A phenylalanine one residue from the end of the chain sits beside leucine and isoleucine side chains at this site on the actinobacterial-type integration host factor from Trueperella. Charged helical residues and a proline-glycine loop complete the surface. The binder is a nanobody, and both chains are numbered sequentially, without an antibody scheme. All structures and binding outcomes here come from computation; none has been measured.

Target: MVLPHLTPEERQAALEKAAVARKKRAAIKADLKSGNKKLSEVLELAKEDAVLAKLKVTSLLQSLPGVGPAKCEAIMEDAKISPSRRLAGLGKHQAERLIKLFG

Starting nanobody: QVQLVESGGGLVQAGGSLRLSCAASRRNVVLLEMAWFRQAPGKEREFVAKIMWVGGTTTYGDSVKGRFTISRDKGKNTVYLQMDSLKPEDTAVYYCAALVLVVNGGLAYDYIYWGQGTQVTVSS

Backbone model:
Amino acid sequence: MVLPHLTPEERQAALEKAAVARKKRAAIKADLKSGNKKLSEVLELAKEDAVLAKLKVTSLLQSLPGVGPAKCEAIMEDAKISPSRRLAGLGKHQAERLIKLFG
Amino acid sequence: QVQLVESGGGLVQAGGSLRLSCAASRRNVVLLEMAWFRQAPGKEREFVAKIMWVGGTTTYGDSVKGRFTISRDKGKNTVYLQMDSLKPEDTAVYYCAALVLVVNGGLAYDYIYWGQGTQVTVSS
């Protein structure tokens, strides 16, 4: 029985998949920082992308220009979003509030 | 946009107390901090106290530490200044200020709104 042990090949595949996910998350944050993508576009993409859906809302917001940790905390409290919330867990009204603020 | 309405000012004898209130009405902005400043005749506006809207961390000017207490009621969007052990040198117009996050053209920046002020006079 080989479960739950990983073969060397399975281990390498898992590491490569993690690296791809990290690059995807970094790219989406860079797009927000540069203005290449709006917050609303990223929220739509996250509905169809499990990697993006697992991003923390705080991490995404802090990628927006002018939004540091303190402003992020204020935005989260204003929108009534738990500090640990991930994109997949955003409620409809919470997402609407963020889109109203940032587009 | 933010409108700030101060109340609670007036005349009080030295050693007395007053409580100032400032209610904020707001649309499409995020409140970051609220603060009190004061200006006595012939003097520059002086920082009195501030409170971070999230977390409630307070900061006081040296001349009021231990005598004044700032607090807030987030449900009412209201900040208070409890002023105890008042002295004649506390006589001033007290201004409420709100630091807000504004988003324009996808950029977030700070902006400060000011109230009209309320007179506090401390008699000997």
């Amino acid at each position: 029985m080989v479960l739950p042990h990983l073969t060397p090949e399975e281990r390498q595949a898992a590491l490569e998949k993690a690296a791809v996910a990290r690059k995807k998350r970094a790219a989406i944050k860079a797009d927000l920082k540069s203005g290449n993508k709006k917050l609303s576009e990223v929220l739509e993409l996250a509905k169809e992308d499990a990697v993006l859906a697992k991003l923390k809302v705080t991490s995404l917001l802090q990628s927006l220009p002018g939004v540091g940790p303190a402003k992020c905390e204020a935005i989260m409290e204003d929108a009534k979003i738990s500090p640990s919330r991930r994109l997949a867990g955003l409620g409809k009204h919470q997402a609407e509030r963020l889109i109203k603020l940032f587009g | 946009q933010v409108q700030l309405v101060e109340s609670g000012g007036g005349l009080v004898q030295a050693g007395g107390s007053l409580r100032l209130s400032c209610a904020a009405s707001r649309r499409n902005v995020v409140l970051l901090e609220m603060a009190w400043f004061r200006q006595a005749p012939g003097k520059e506006r002086e920082f009195v106290a501030k409170i971070m809207w999230v977390g409630g961390t307070t900061t006081y000017g040296d001349s009021v530490k231990g005598r004044f207490t700032i607090s807030r009621d987030k449900g009412k969007n209201t900040v208070y200044l409890q002023m105890d052990s008042l002295k004649p040198e506390d006589t001033a117009v007290y201004y409420c200020a709100a630091l807000v996050l504004v988003v324009n053209g996808g950029l977030a920046y700070d902006y400060i709104y000011w109230g009209q002020g309320t007179q506090v006079t401390v008699s000997s």

At the start, the binder's Val30 (CDR1), Val54 (CDR2), Leu101 and Val103 (both CDR3) lie against the target's helices. Its Arg26, Lys74 and Asp110 form salt bridges with target Asp78, Glu77 and Lys71, respectively. Every change below is in the binder.

## Mutant 1

Val103 to Phe with Tyr109 to Ile improves predicted binding. Valine touched target Leu101 and Phe102; the larger ring also reaches target Ile75, plausibly burying more hydrophobic surface. Position 109 has no lasting contact either way, though its contribution cannot be excluded. Both changes enter the running best.

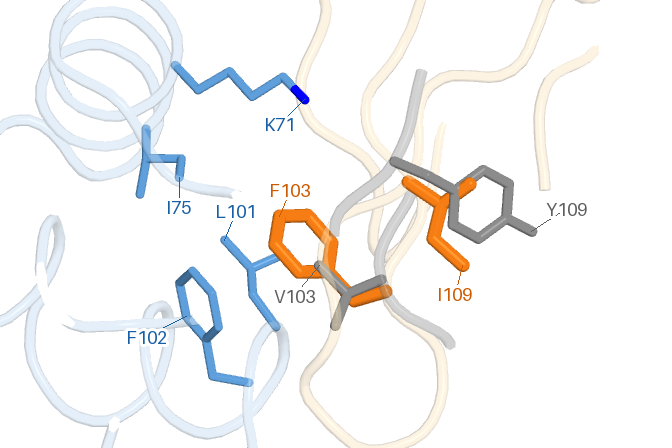
Val103 to Phe and Tyr109 to Ile, with old side chains gray, new ones orange, and target Lys71, Ile75, Leu101 and Phe102 blue. Dashes in these pictures mark polar contacts in a single prediction; the text counts only contacts that most of the models share.

## Mutant 2

With Leu31 to Ile and Phe103 to Leu, predicted binding is sharply reduced. The binder cannot be placed reliably. Leu31 only grazed target Ala74, so losing the ring against target Ile75, Leu101 and Phe102 seems the likelier cause.

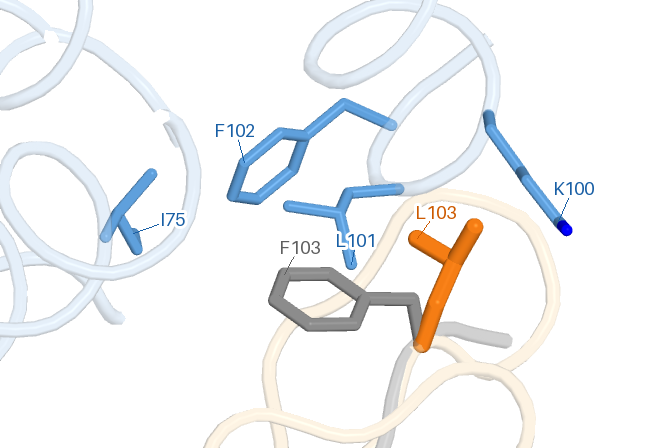
Phe103 to Leu near target Ile75, Leu101 and Phe102.

## Mutant 3

Val30 to Phe plus Val54 to Arg greatly reduces predicted binding, leaving no trustworthy complex. Val30 nestled among target Ala74, Ile75, Asp78 and Leu101, where a ring may not fit. Arginine might have complemented target Glu73 and Glu77, but no benefit shows.

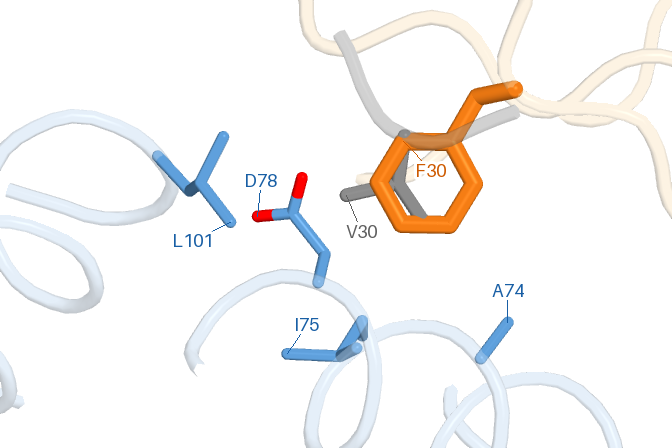
Val30 to Phe among target Ala74, Ile75, Asp78 and Leu101.

## Mutant 4

Asn28 to Asp and Phe103 to Ile leave predicted binding much reduced and the placement uncertain. Asn28 rested against target Lys100, seemingly a good partner for an acid, but any attraction may be outweighed by losing the ring at 103.

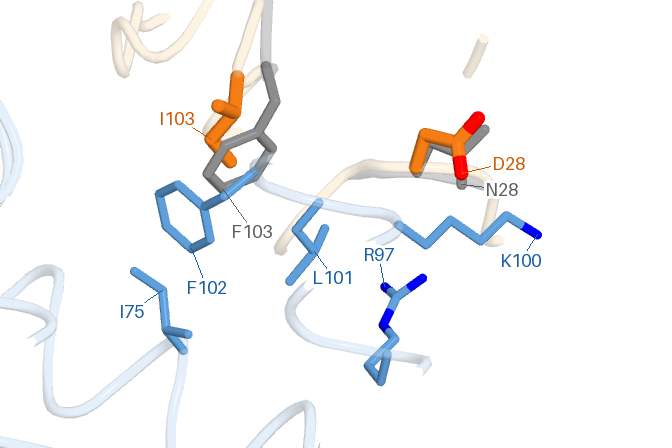
Phe103 to Ile and Asn28 to Asp near target Ile75, Lys100 and Phe102.

## Mutant 5

For Asn28 to Glu with Phe103 to Leu, predicted binding is again strongly reduced, without a dependable pose. The longer acid near target Lys100 brings no rescue, and leucine's recurrence adds suspicion at 103.

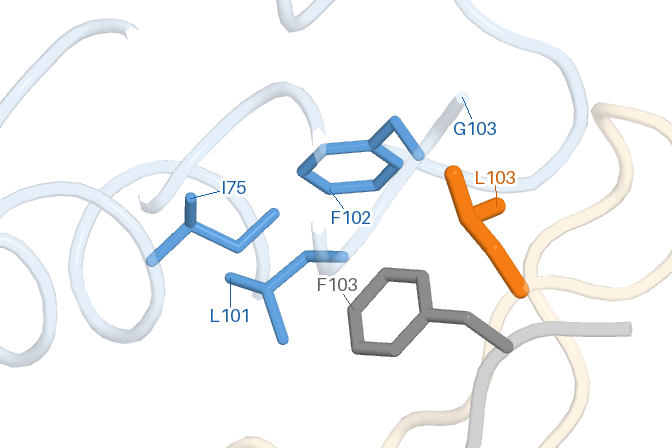
Phe103 to Leu beside target Ile75, Leu101 and Phe102.

## Mutant 6

Val30 to Leu with Phe103 to Tyr reduces predicted binding. Leu30 loses target Leu101, while Tyr103 keeps target Phe102 but trades Ile75 and Leu101 for Leu64. Binder Ala108 gains a backbone hydrogen bond to target Pro65 and contact with Gly66, apparently too little to offset the thinner helix packing.

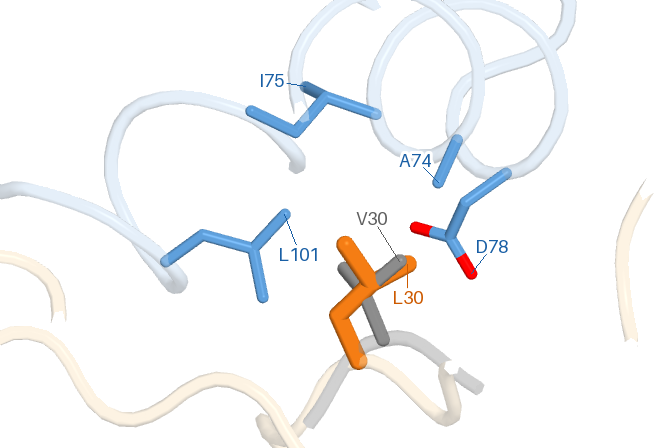
Val30 to Leu among target Ala74, Ile75, Asp78 and Leu101.

## Mutant 7

Combining Val30 to Tyr and Phe103 to Glu gives greatly reduced predicted binding. No credible complex emerges. Tyrosine probably crowds the valine's niche, and glutamate would put a charge against hydrophobic target Ile75, Leu101 and Phe102.

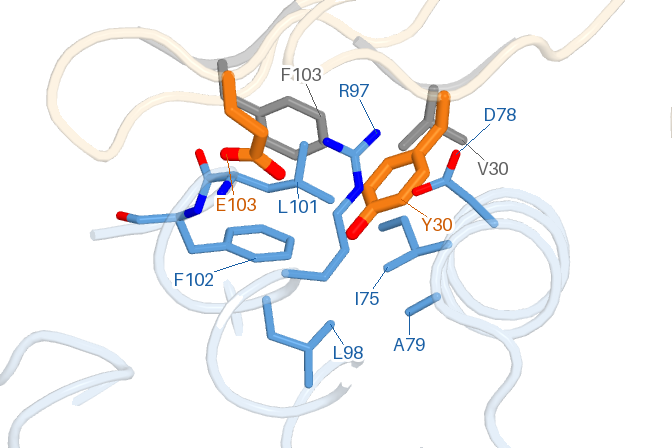
Val30 to Tyr and Phe103 to Glu, laid onto the earlier pose, near target Ile75, Asp78 and Phe102.

## Mutant 8

Val54 to Lys and Leu107 to Met reduce predicted binding. Lysine lies along target Glu73 and Glu77 without forming a salt bridge, and loses valine's contact with target Ala74. Methionine touches target Pro65 as leucine did. Compact packing at 54 may matter more than complementary charge.

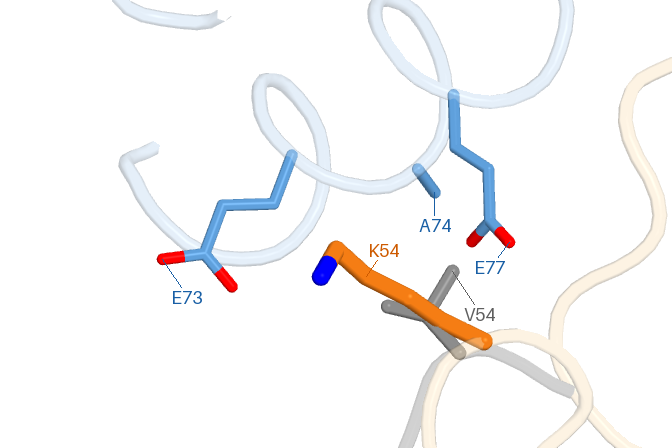
Val54 to Lys against target Glu73, Ala74 and Glu77.

## Mutant 9

With Asn28 to Thr and Leu107 to Arg, predicted binding is improved. The two positions keep their target partners, Lys100 and Pro65. The gains lie next door: the backbone of binder Arg27 hydrogen-bonds to target Arg97, and binder Ala108 bonds backbone to backbone with target Pro65 while resting on Gly66. The loops may simply be better seated. This becomes the running best, in which Phe103 contacts only target Phe102.

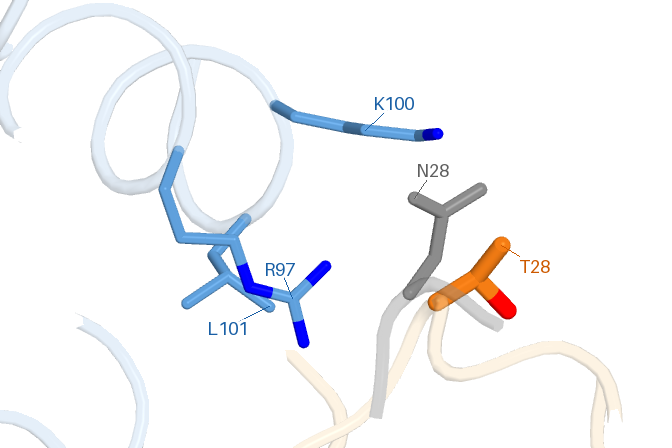
Asn28 to Thr near target Arg97, Lys100 and Leu101.

## Mutant 10

Phe103 to Tyr with Ala108 to Ser markedly reduces predicted binding. Tyrosine retains target Phe102, but serine merely brushes target Pro65, Gly66 and Val67, losing the backbone bond. That loosened loop contact is the visible cost, although tyrosine may contribute.

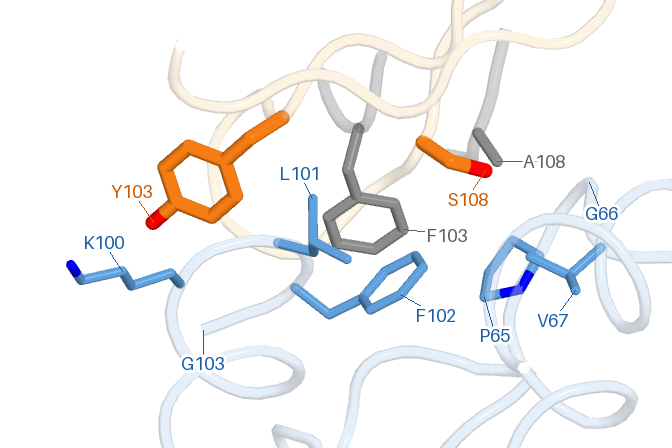
Ala108 to Ser and Phe103 to Tyr near target Pro65, Gly66 and Phe102.

## Mutant 11

Arg27 to Lys and Phe103 to Leu leave predicted binding heavily reduced. Yet lysine preserves the backbone bond to target Arg97, and leucine touches target Leu101 as well as Phe102. The contacts do not explain this result, though every mutant with Leu103 has fared badly.

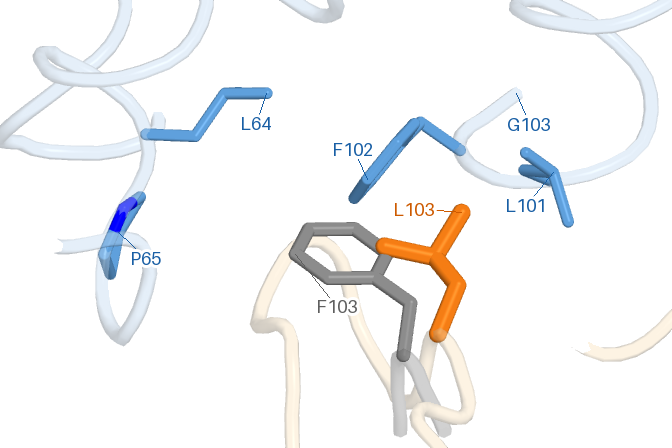
Phe103 to Leu near target Leu64, Leu101 and Phe102.

## Mutant 12

Returning Thr28 to Asn, alongside Met52 to Asn, greatly reduces predicted binding. Asn28 only skims target Arg97, Lys100 and Leu101, and the contacts gained by binder Arg27 and Ala108 in mutant 9 vanish. This suggests threonine helps seat the binder, but position 52, despite making no persistent contact, could act indirectly.

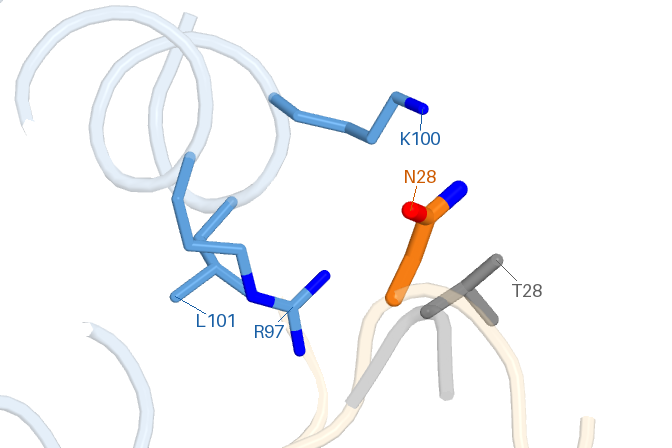
Thr28 to Asn beside target Arg97, Lys100 and Leu101.

## Mutant 13

For Leu101 to Pro with Phe103 to Asp, predicted binding is severely reduced and the docking unreliable. Binder Leu101 covered target Lys71 and Ile75. Proline shortens that reach and constrains CDR3, while aspartate is an unlikely partner for target Phe102.

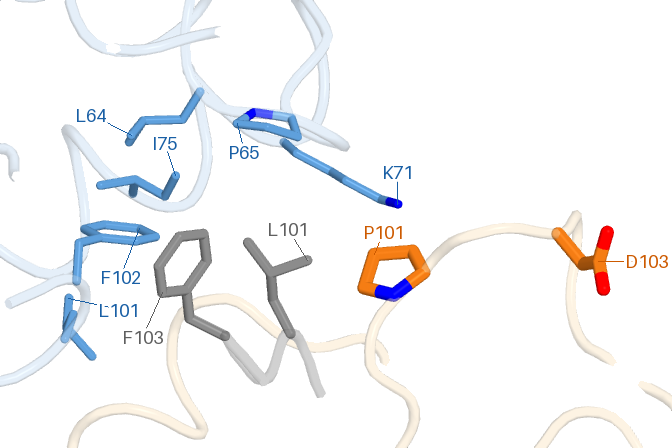
Phe103 to Asp and Leu101 to Pro, laid onto the earlier pose, near target Lys71, Ile75 and Phe102.

## Mutant 14

Leu32 to Gly plus Asp110 to Gly sharply reduces predicted binding. No convincing arrangement remains. Leu32 had only marginal contact with target Ala74, but Asp110 supplied the salt bridge to target Lys71. Two glycines may also slacken the loops.

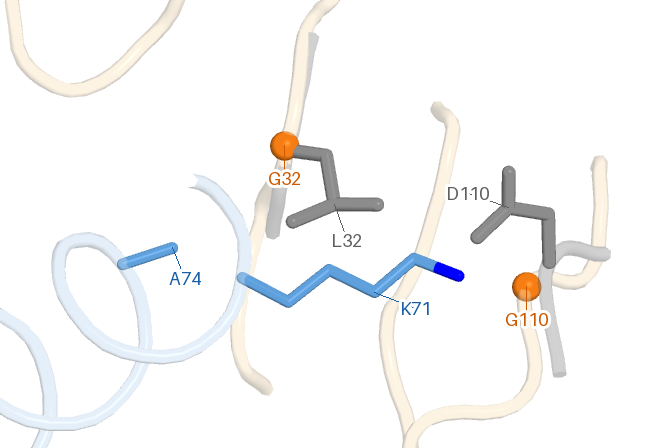
Asp110 to Gly and Leu32 to Gly, laid onto the earlier pose, near target Lys71 and Ala74.

## Mutant 15

With Val29 to Ile and Phe103 to Asn, predicted binding is much reduced, and the pose is doubtful. Val29 bonded to target Arg97 through its backbone, which isoleucine could in principle preserve. A polar amide facing target Phe102 is the more obvious liability.

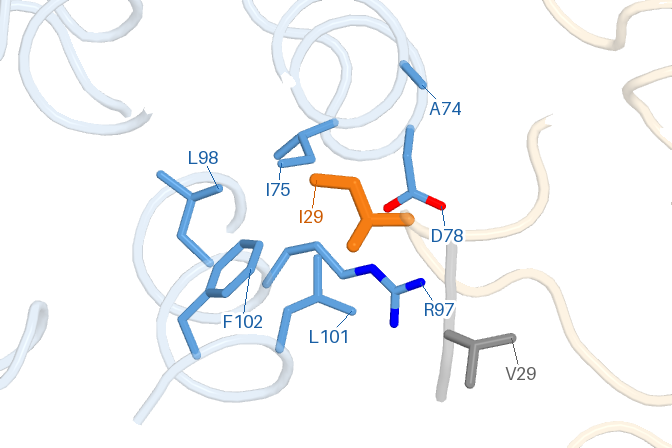
Val29 to Ile, laid onto the earlier pose, near target Asp78, Arg97 and Leu101.

## Mutant 16

Val54 to Pro and Ala108 to Pro strongly reduce predicted binding, with no settled complex. Proline lacks a backbone NH and restricts loop shape, which could disrupt both Ala108's bond to target Pro65 and Val54's fit against target Glu73, Ala74 and Glu77.

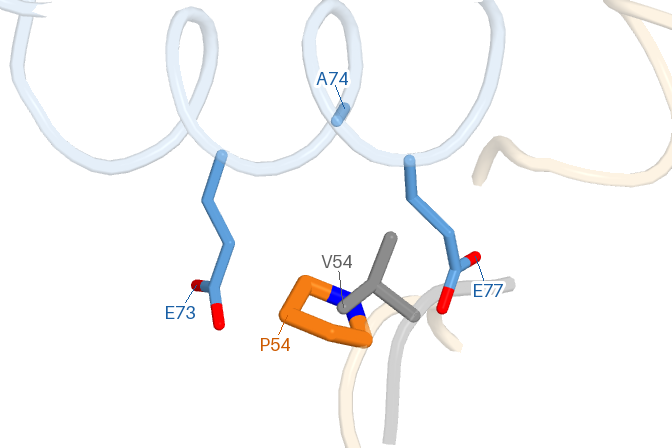
Val54 to Pro, laid onto the earlier pose, beside target Glu73, Ala74 and Glu77.

## Mutant 17

Leu101 to Gln with Arg107 to Pro gives far reduced predicted binding. The binder's position is again uncertain. Glutamine brings polarity to target Ile75, and proline may distort the stretch that meets target Pro65.

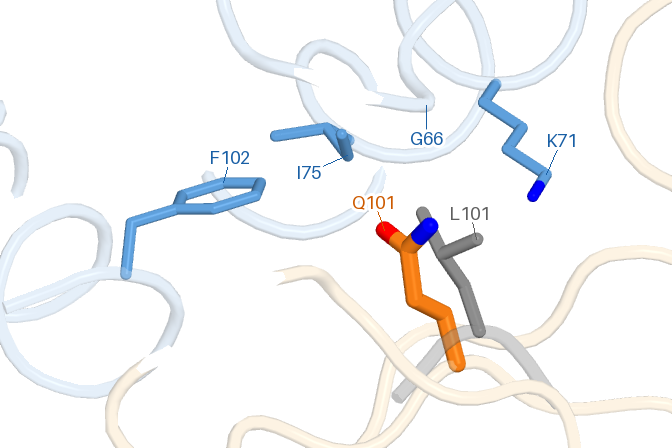
Leu101 to Gln near target Lys71, Ile75 and Phe102.

## Mutant 18

For Phe103 to Gly with Asp110 to Trp, predicted binding is greatly reduced. The binder shifts: glycine leaves target Phe102, and tryptophan leans on target Lys71 with no salt bridge. Binder Leu101 trades target Lys71 for Phe102 and binder Leu32 meets target Ala70, but the hydrogen bonds from binder Arg27 and Ala108 are lost. The new packing seems a poor substitute.

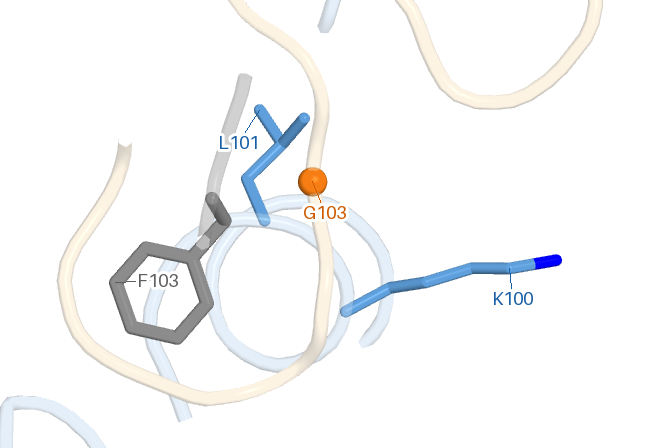
Phe103 to Gly, with the old binder laid onto the new pose, near target Lys100 and Leu101.

## Mutant 19

Phe103 to Trp with Asn104 to Arg improves predicted binding. Tryptophan keeps target Phe102, extends to target Leu64 and Pro65, and hydrogen-bonds to the Phe102 backbone, presumably through its indole NH. Position 104 has no stable contact before or after, so tryptophan is the likelier source of the gain, though untested alone. Both changes are kept.

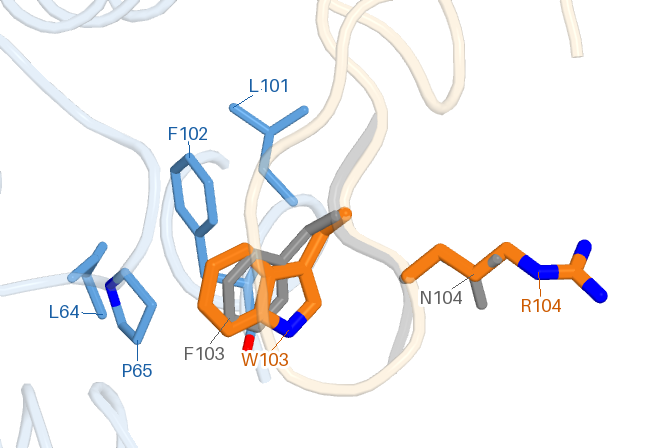
Phe103 to Trp among target Leu64, Pro65, Leu101 and Phe102.

## What the target wants

Mutant 19 is the best overall, with a confidently modelled interface and predicted binding greatly improved over the start. It carries Thr28, Trp103, Arg104, Arg107 and Ile109.

Final nanobody: QVQLVESGGGLVQAGGSLRLSCAASRRTVVLLEMAWFRQAPGKEREFVAKIMWVGGTTTYGDSVKGRFTISRDKGKNTVYLQMDSLKPEDTAVYYCAALVLVWRGGRAIDYIYWGQGTQVTVSS

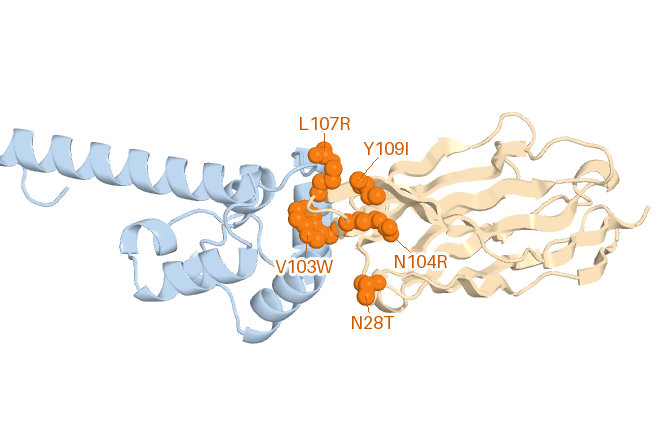
The final complex, with target pale blue, binder pale orange, and side chains differing from the start as orange spheres.

Because changes came in pairs, individual preferences remain inferences. The predictions favor a large hydrophobic ring at binder position 103, ideally tryptophan spanning target Leu64, Pro65 and Phe102. They favor compact valines at binder 30 and 54 around target Ala74, and leucine at binder 101 across target Lys71, Ile75 and Phe102.

Around this core, they favor backbone hydrogen bonds from binder 27 and 29 to target Arg97, perhaps helped by Thr28, and from a small Ala108 to target Pro65. Binder Arg26, Lys74 and Asp110 retain their salt bridges to target Asp78, Glu77 and Lys71, although Arg26 also sits near the like charges of target Lys80 and Arg97.

The predictions disfavor designs with more bulk at binder 30, long basic side chains at 54, or proline or glycine at contacting loop positions. At 103, replacing the ring with an aliphatic or polar side chain accompanies reduced predicted binding every time, and so does tyrosine, which suggests that an aromatic ring alone is not enough.